Reading the interface between a minibinder and a Marinomonas acetyltransferase

The target is a GNAT family acetyltransferase from Marinomonas.

Target sequence: MKESRFRWQLARYHDAGAISDLLNLAYRGEDNWTNEPQLLTGARSSQALVERNMKEAGTYFFVCRNDTALLACSRLTLAGNEAYIGSFAVLPVYQKRGMGSHLLSAIESIATKVYGVTFLSVSVLSEQKALKRFCENRGYQRNGKAEAYPAHLKIGSPKKRNTMIEFYLKRICFY

The site spans strands, helices and loops, combining hydrophobic side chains with charged ones and exposed backbone. The binder, 65 residues long, meets it with two helices and their flanking loops.

Starting binder: MISYDDLTPEQKAEYRAYMRRIRAGVRRGILRYYRRLKRRYGDNIPPEKLEEVRQYWITFVEPPD

Folding the sequences together gives this model.
């Protein structure tokens, strides 16, 4: 996979609507890698939510794009020596071509080399078994922390009462 | 995708503030990465690492429009 359009670029502020559309599209469908539509009600994101996240200190959005559409997006939120990778989505047509692994490796490299972090973190829903396996295969390990689904983030509502957000951590040996 | 010219005056102001912050942070980070390579390797930085720094710079500081 060598296409230059699959290189992370800084998102522009006015990309917020397209980012939210991509997040909603990528997290739909029964066989997508997240299965969130089966676990949550309501939209995955909105333009206002993405704009709010963009204004947060330490938060950086990245996109891959062509002339007409976003192909992927991701968020890095920095705190100390840690970067949280969130809002990670790849346009569905590209999800099964190894693009997700490639783009995740690339955003991990940006976080560690450009932003200098030594820990990477992600979060997944307790029911997202395929996503958990994907993270584990990439060297992330559950850190034992879990939280109730965060209603204050306005990213939908769980269909089951006991849905939790589980955190996974990866230590990066820089050098 | 929405162009900059389609933005309201308020959105343009937020765009400029956002982009200023993001670009400044990334520029500093890339320079810091290069300085770390220089400290470790001196004049013998492996070519693939120099190319990586160059690609980050082209991508994030001077992106093609």
């Amino acid at each position: 996979m060598k296409e230059s359009r699959f290189r992370w670029q800084l998102a522009r502020y006015h990309d917020a609507g397209a980012i939210s559309d991509l997040l909603n599209l990528a997290y739909r469908g029964e066989d997508n890698w997240t299965n969130e539509p089966q676990l949550l009600t309501g939209a995955r994101s909105s333009q206002a939510l993405v704009e709010r996240n963009m204004k947060e200190a330490g938060t950086y959005f990245f996109v891959c794009r062509n002339d007409t559409a976003l192909l992927a997006c991701s968020r890095l939120t920095l705190a100390g020596n840690e970067a949280y990778i969130g809002s990670f989505a790849v346009l569905p047509v590209y999800q099964k071509r190894g693009m997700g692994s490639h783009l995740l490796s690339a955003i991990e490299s940006i976080a560690t080399k450009v932003y200098g972090v030594t820990f990477l973190s992600v979060s997944v829903l307790s029911e997202q078994k395929a996503l958990k396996r994907f993270c584990e295969n990439r060297g992330y390990q559950r850190n034992g922390k879990a939280e109730a689904y965060p209603a204050h983030l306005k990213i939908g509502s769980p269909k089951k009462r006991n849905t939790m957000i589980e955190f996974y951590l990866k230590r990066i040996c820089f050098y | 995708m929405i162009s900059y010219d389609d933005l309201t005056p308020e959105q343009k102001a937020e765009y400029r503030a956002y982009m200023r912050r993001i670009r400044a942070g990334v520029r500093r980070g890339i320079l810091r990465y290069y300085r770390r390579l220089k400290r470790r390797y001196g004049d013998n930085i492996p070519p693939e690492k120099l190319e990586e720094v160059r690609q980050y710079w082209i991508t994030f500081v001077e992106p093609p429009d």

All structures and outcomes here are computed, and none is verified by measurement. Each variant adds one mutation to the incumbent, the best design so far.

We begin with Ile22 to Gln in the binder's first helix, where isoleucine rests against the target's Leu10 and Tyr60. When this mutation is modeled, the complex is destabilized. Glutamine reaches the same residues, but its polar amide probably suits this hydrophobic patch less well.

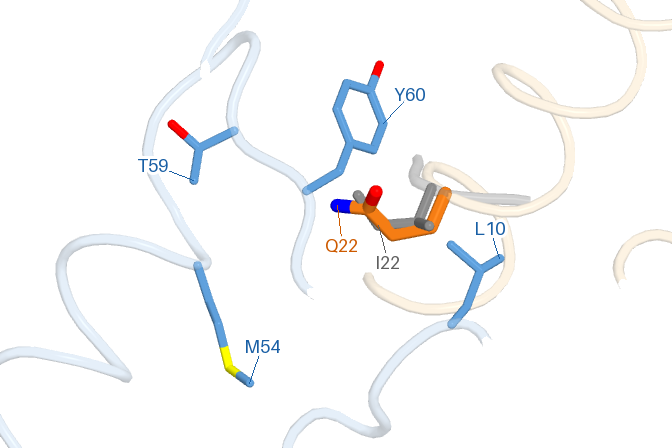
Ile22 to Gln near the target's Leu10 and Tyr60, with the old side chain gray, the new one orange and target residues blue. Each close-up shows one of several predicted models, with close polar atoms joined by dashes; the text follows the consensus of the predictions, so the two can differ.

Pro63 to Gln alters a residue in the binder's C-terminal loop that has no consistent target contact. This variant's predicted binding is stronger than the incumbent's. Glutamine lies against the target's Leu10 and hydrogen-bonds to its backbone, likely anchoring the loop as proline cannot. The variant becomes the incumbent.

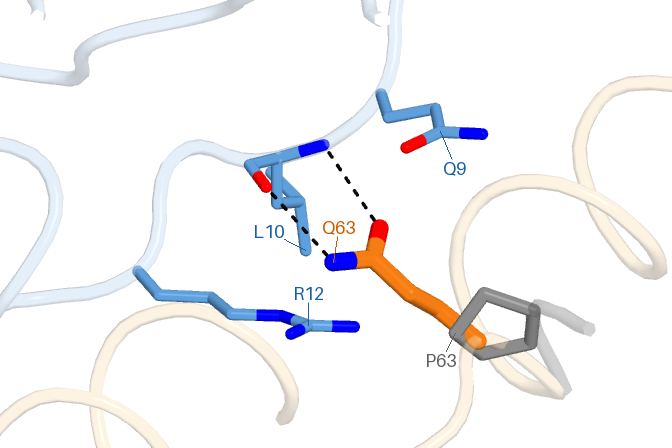
Pro63 to Gln beside the target's Gln9, Leu10 and Arg12.

Arg36 to Gln shortens a first-helix side chain that leans on the target's Phe174. Of the incumbent and this variant, neither is predicted to bind better. Glutamine only grazes the target's Tyr175, while the binder's Arg32 gains a hydrogen bond to the backbone of target Lys113, perhaps compensating. The incumbent stays.

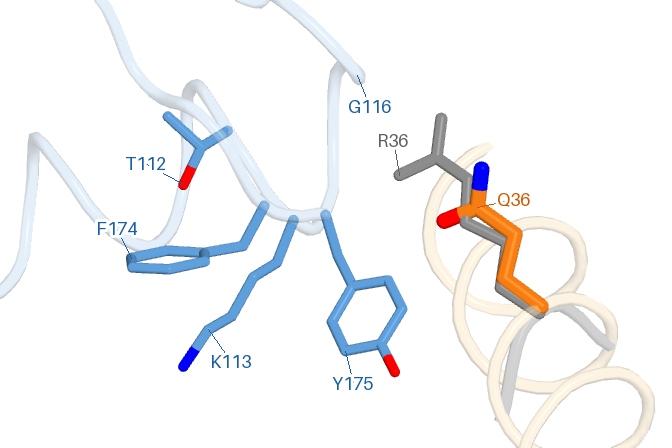
Arg36 to Gln near the target's Lys113, Phe174 and Tyr175.

Phe60 to Trp enlarges a second-helix ring nestled among the target's Trp8, Gln9, Leu10, Phe62 and Ile110. In the model, this appears to compromise binding. Tryptophan keeps most of those neighbors, reaches the target's Val114 and hydrogen-bonds to the Trp8 backbone. Those contacts do not explain the setback, though the larger ring may fit awkwardly.

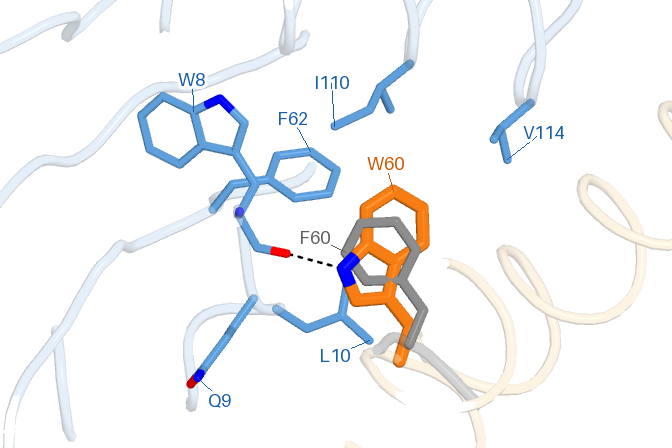
Phe60 to Trp among the target's Trp8, Gln9, Leu10, Phe62, Ile110 and Val114.

Glu52 to Asp shortens a second-helix residue that lies along the target's Lys113 and forms a salt bridge with it. The modeled complex is essentially unaffected. Aspartate gives up the packing but keeps the salt bridge, suggesting that reach matters little here. Glu52 is retained.

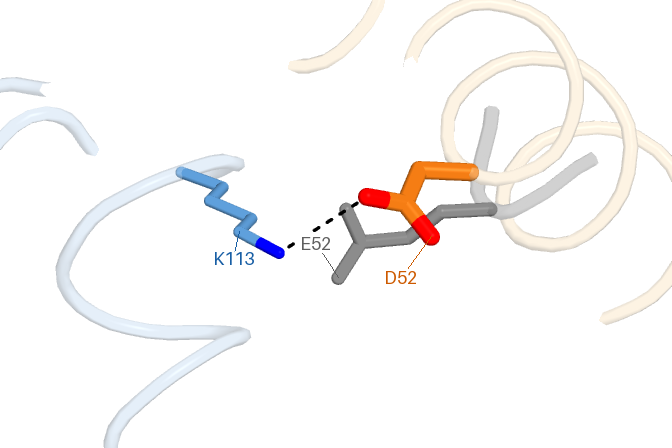
Glu52 to Asp beside the target's Lys113.

Gly29 to Ile adds a side chain where the first helix just brushes the target's Lys113 and Val114. Predicted binding is far weaker than the incumbent's. Isoleucine presses against the target's Tyr60, Val114 and Tyr115, while the binder's Val26, Ile30 and Tyr33 lose or exchange partners. Glycine probably allows a close approach that the extra bulk disrupts.

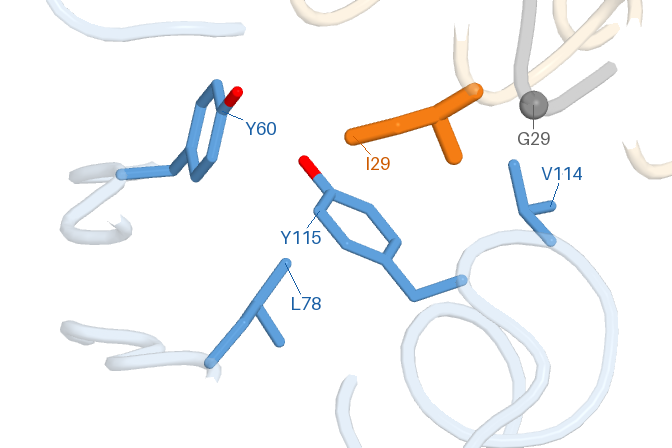
Gly29 to Ile near the target's Tyr60, Val114 and Tyr115.

Glu14 to Gln neutralizes a first-helix residue that touches the target's Tyr13 and pairs with its Lys55. Neither design emerges as the better predicted binder, so the incumbent stands. Glutamine keeps the Tyr13 contact without the salt bridge, which evidently contributes little.

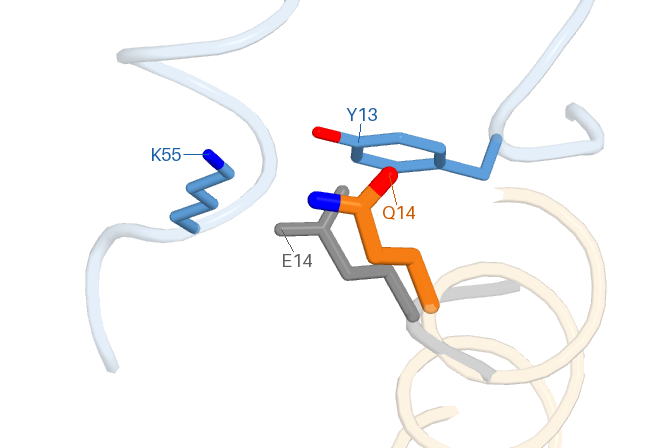
Glu14 to Gln beside the target's Tyr13 and Lys55.

Tyr33 to Phe removes the hydroxyl from a first-helix ring that meets the target's Lys113 and Phe174. The mutation appears neutral in the model and is not kept. Phenylalanine touches only Lys113, and some other contacts fade, including the binder's Arg21 hydrogen bond to the backbone of target Met54. The hydroxyl seems dispensable.

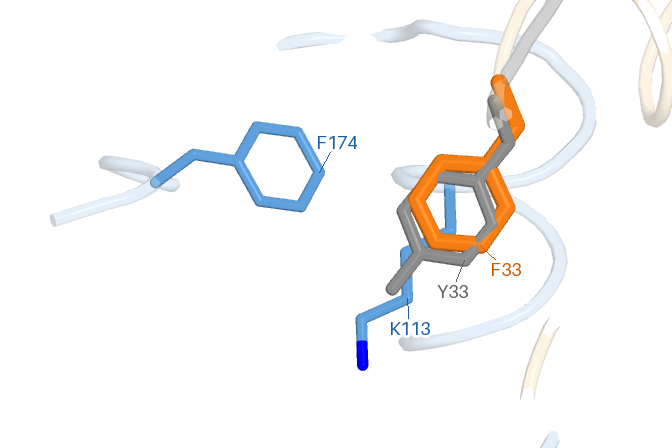
Tyr33 to Phe near the target's Lys113 and Phe174.

Gln63 to Tyr replaces the binder's loop residue that touches target Leu10 and bonds to its backbone. When tyrosine is modeled, the complex is destabilized. Like the original proline, it finds no lasting partner, supporting the idea that glutamine's benefit comes from engaging Leu10. Gln63 stays.

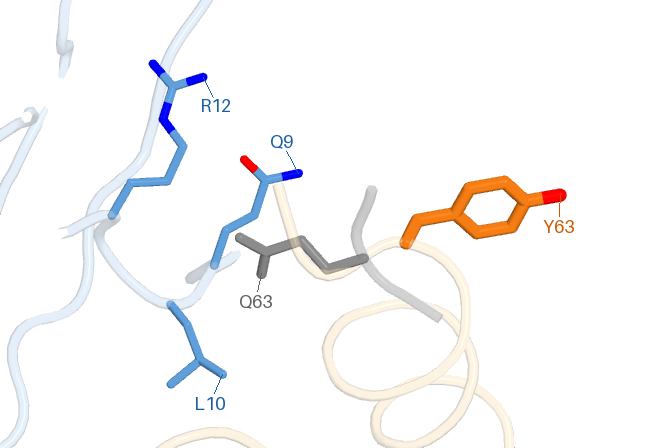
Gln63 to Tyr beside the target's Gln9, Leu10 and Arg12.

Val26 to Ile enlarges a first-helix residue that sits against the target's Tyr115. This variant's computed binding is on par with the incumbent's. Isoleucine also reaches the target's Leu10 and Phe62, so there seems to be room for it, but more contact need not bring a gain. Valine remains.

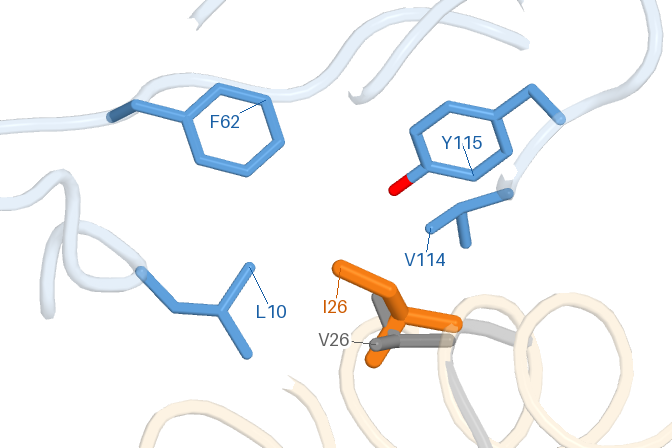
Val26 to Ile near the target's Leu10, Phe62 and Tyr115.

Phe60 to Val shrinks the binder residue lodged among the target's Trp8, Gln9, Leu10, Phe62 and Ile110. Of the two designs, the incumbent is the better predicted binder by far. Valine reaches only Leu10, and the binder's contacts with target Phe174 and Tyr175 also disappear. Taken with the tryptophan result, this suggests a pocket that valine underfills and phenylalanine matches.

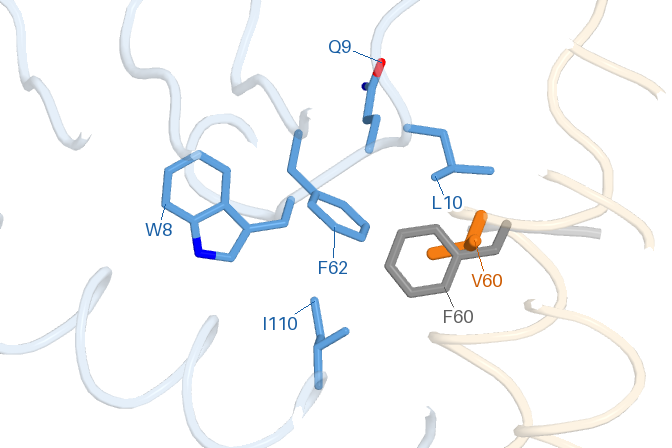
Phe60 to Val among the target's Trp8, Gln9, Leu10, Phe62 and Ile110.

Arg32 to Tyr changes a first-helix residue that only skims the target's Val114. The predicted effect appears neutral, leaving the incumbent in place. Tyrosine makes no persistent target contact, so this position probably lies outside the working interface.

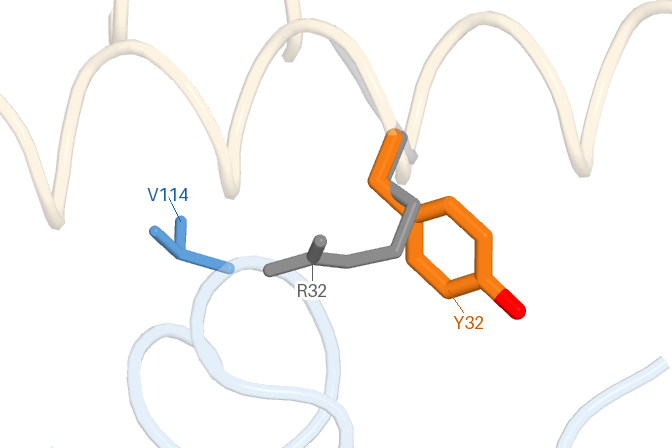
Arg32 to Tyr near the target's Val114.

Pro64 to Glu puts a charge in the binder's C-terminal loop, where proline lightly touches the target's Arg12. The modeled complex is largely unaffected, and proline stays. Glutamate forms no stable contact: an opposite charge nearby does not guarantee a salt bridge.

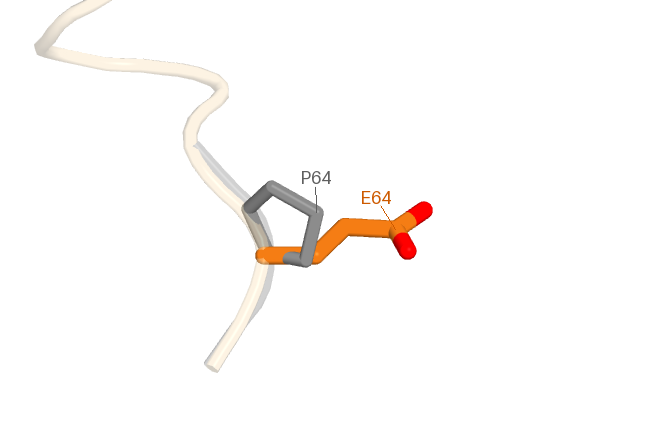
Pro64 to Glu, with no target residue close enough to be drawn.

Arg40 to Trp swaps a first-helix residue that rests on the target's terminal Tyr175. Predicted binding is level with the incumbent's, so arginine is kept. Tryptophan rests on the same tyrosine, suggesting that either large side chain serves at this edge.

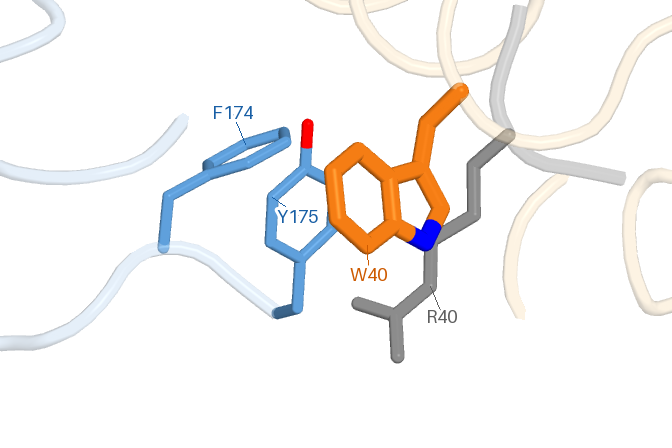
Arg40 to Trp beside the target's Phe174 and Tyr175.

Leu37 to Asn makes a first-helix position polar where leucine scarcely meets the target's Phe174. Neither design is computed to be the better binder, and leucine stays. Asparagine has no regular partner, and the binder's Tyr33 and Arg36 also part from Phe174, implying that this target ring adds little.

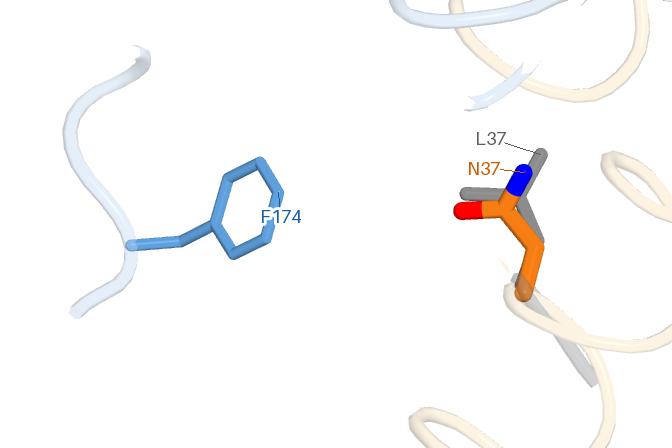
Leu37 to Asn near the target's Phe174.

Glu14 to Arg reverses the charge of the binder residue that touches target Tyr13 and forms a salt bridge with target Lys55. In the model, this appears neutral, and Glu14 is retained. Arginine keeps the Tyr13 contact while placing a like charge near Lys55. With negative, neutral and positive residues performing alike, charge seems unimportant here, perhaps because water screens it.

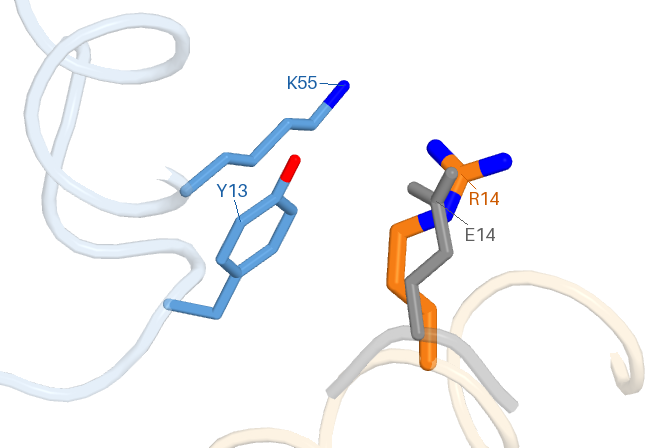
Glu14 to Arg beside the target's Tyr13 and Lys55.

Tyr15 to Asn replaces a first-helix ring that lies across the target's Arg12, Tyr13 and His14. When this mutation is modeled, the complex is stabilized. Asparagine hydrogen-bonds to the Tyr13 backbone and to His14. The binder's Tyr4 also gains contact with target His14, and its Met19 with target Leu10. A small amide probably suits this polar stretch and lets its neighbors settle closer. The variant becomes the incumbent.

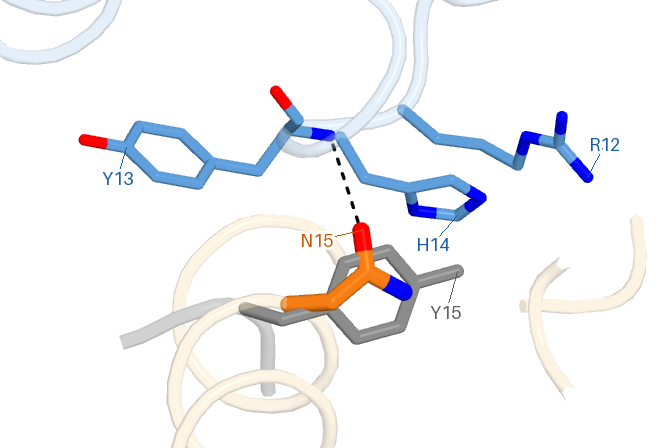
Tyr15 to Asn beside the target's Arg12, Tyr13 and His14.

The best design overall carries Pro63 to Gln and Tyr15 to Asn. It is predicted to bind far better than the starting design, and its interface is modeled with confidence.

Final binder: MISYDDLTPEQKAENRAYMRRIRAGVRRGILRYYRRLKRRYGDNIPPEKLEEVRQYWITFVEQPD

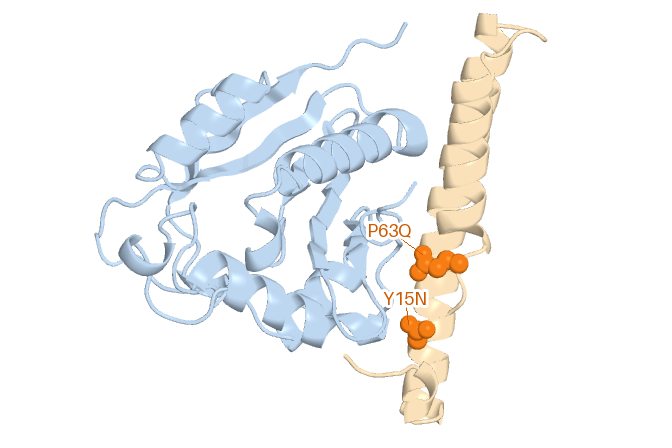
The whole final complex, with the target pale blue, the binder pale orange and side chains that differ from the start as orange spheres.

For this target, the predictions favor a closely fitted hydrophobic core flanked by hydrogen bonds. Binder position 60 wants phenylalanine in the pocket around target Leu10, Phe62 and Ile110. Position 22 prefers hydrophobic isoleucine against target Leu10 and Tyr60, and position 29 prefers glycine where the helix passes target Val114. Around that core, the models favor amides that reach the target's backbone: asparagine at binder position 15 for Tyr13 and neighboring His14, and glutamine at 63 for Leu10.

The predictions argue against bulk at binder position 29, a polar residue at 22, tryptophan or valine at 60, and tyrosine at 15 or 63. They are largely indifferent to the charge at 14 and to the mutations tried at 26, 32, 33, 36, 37, 40, 52 and 64.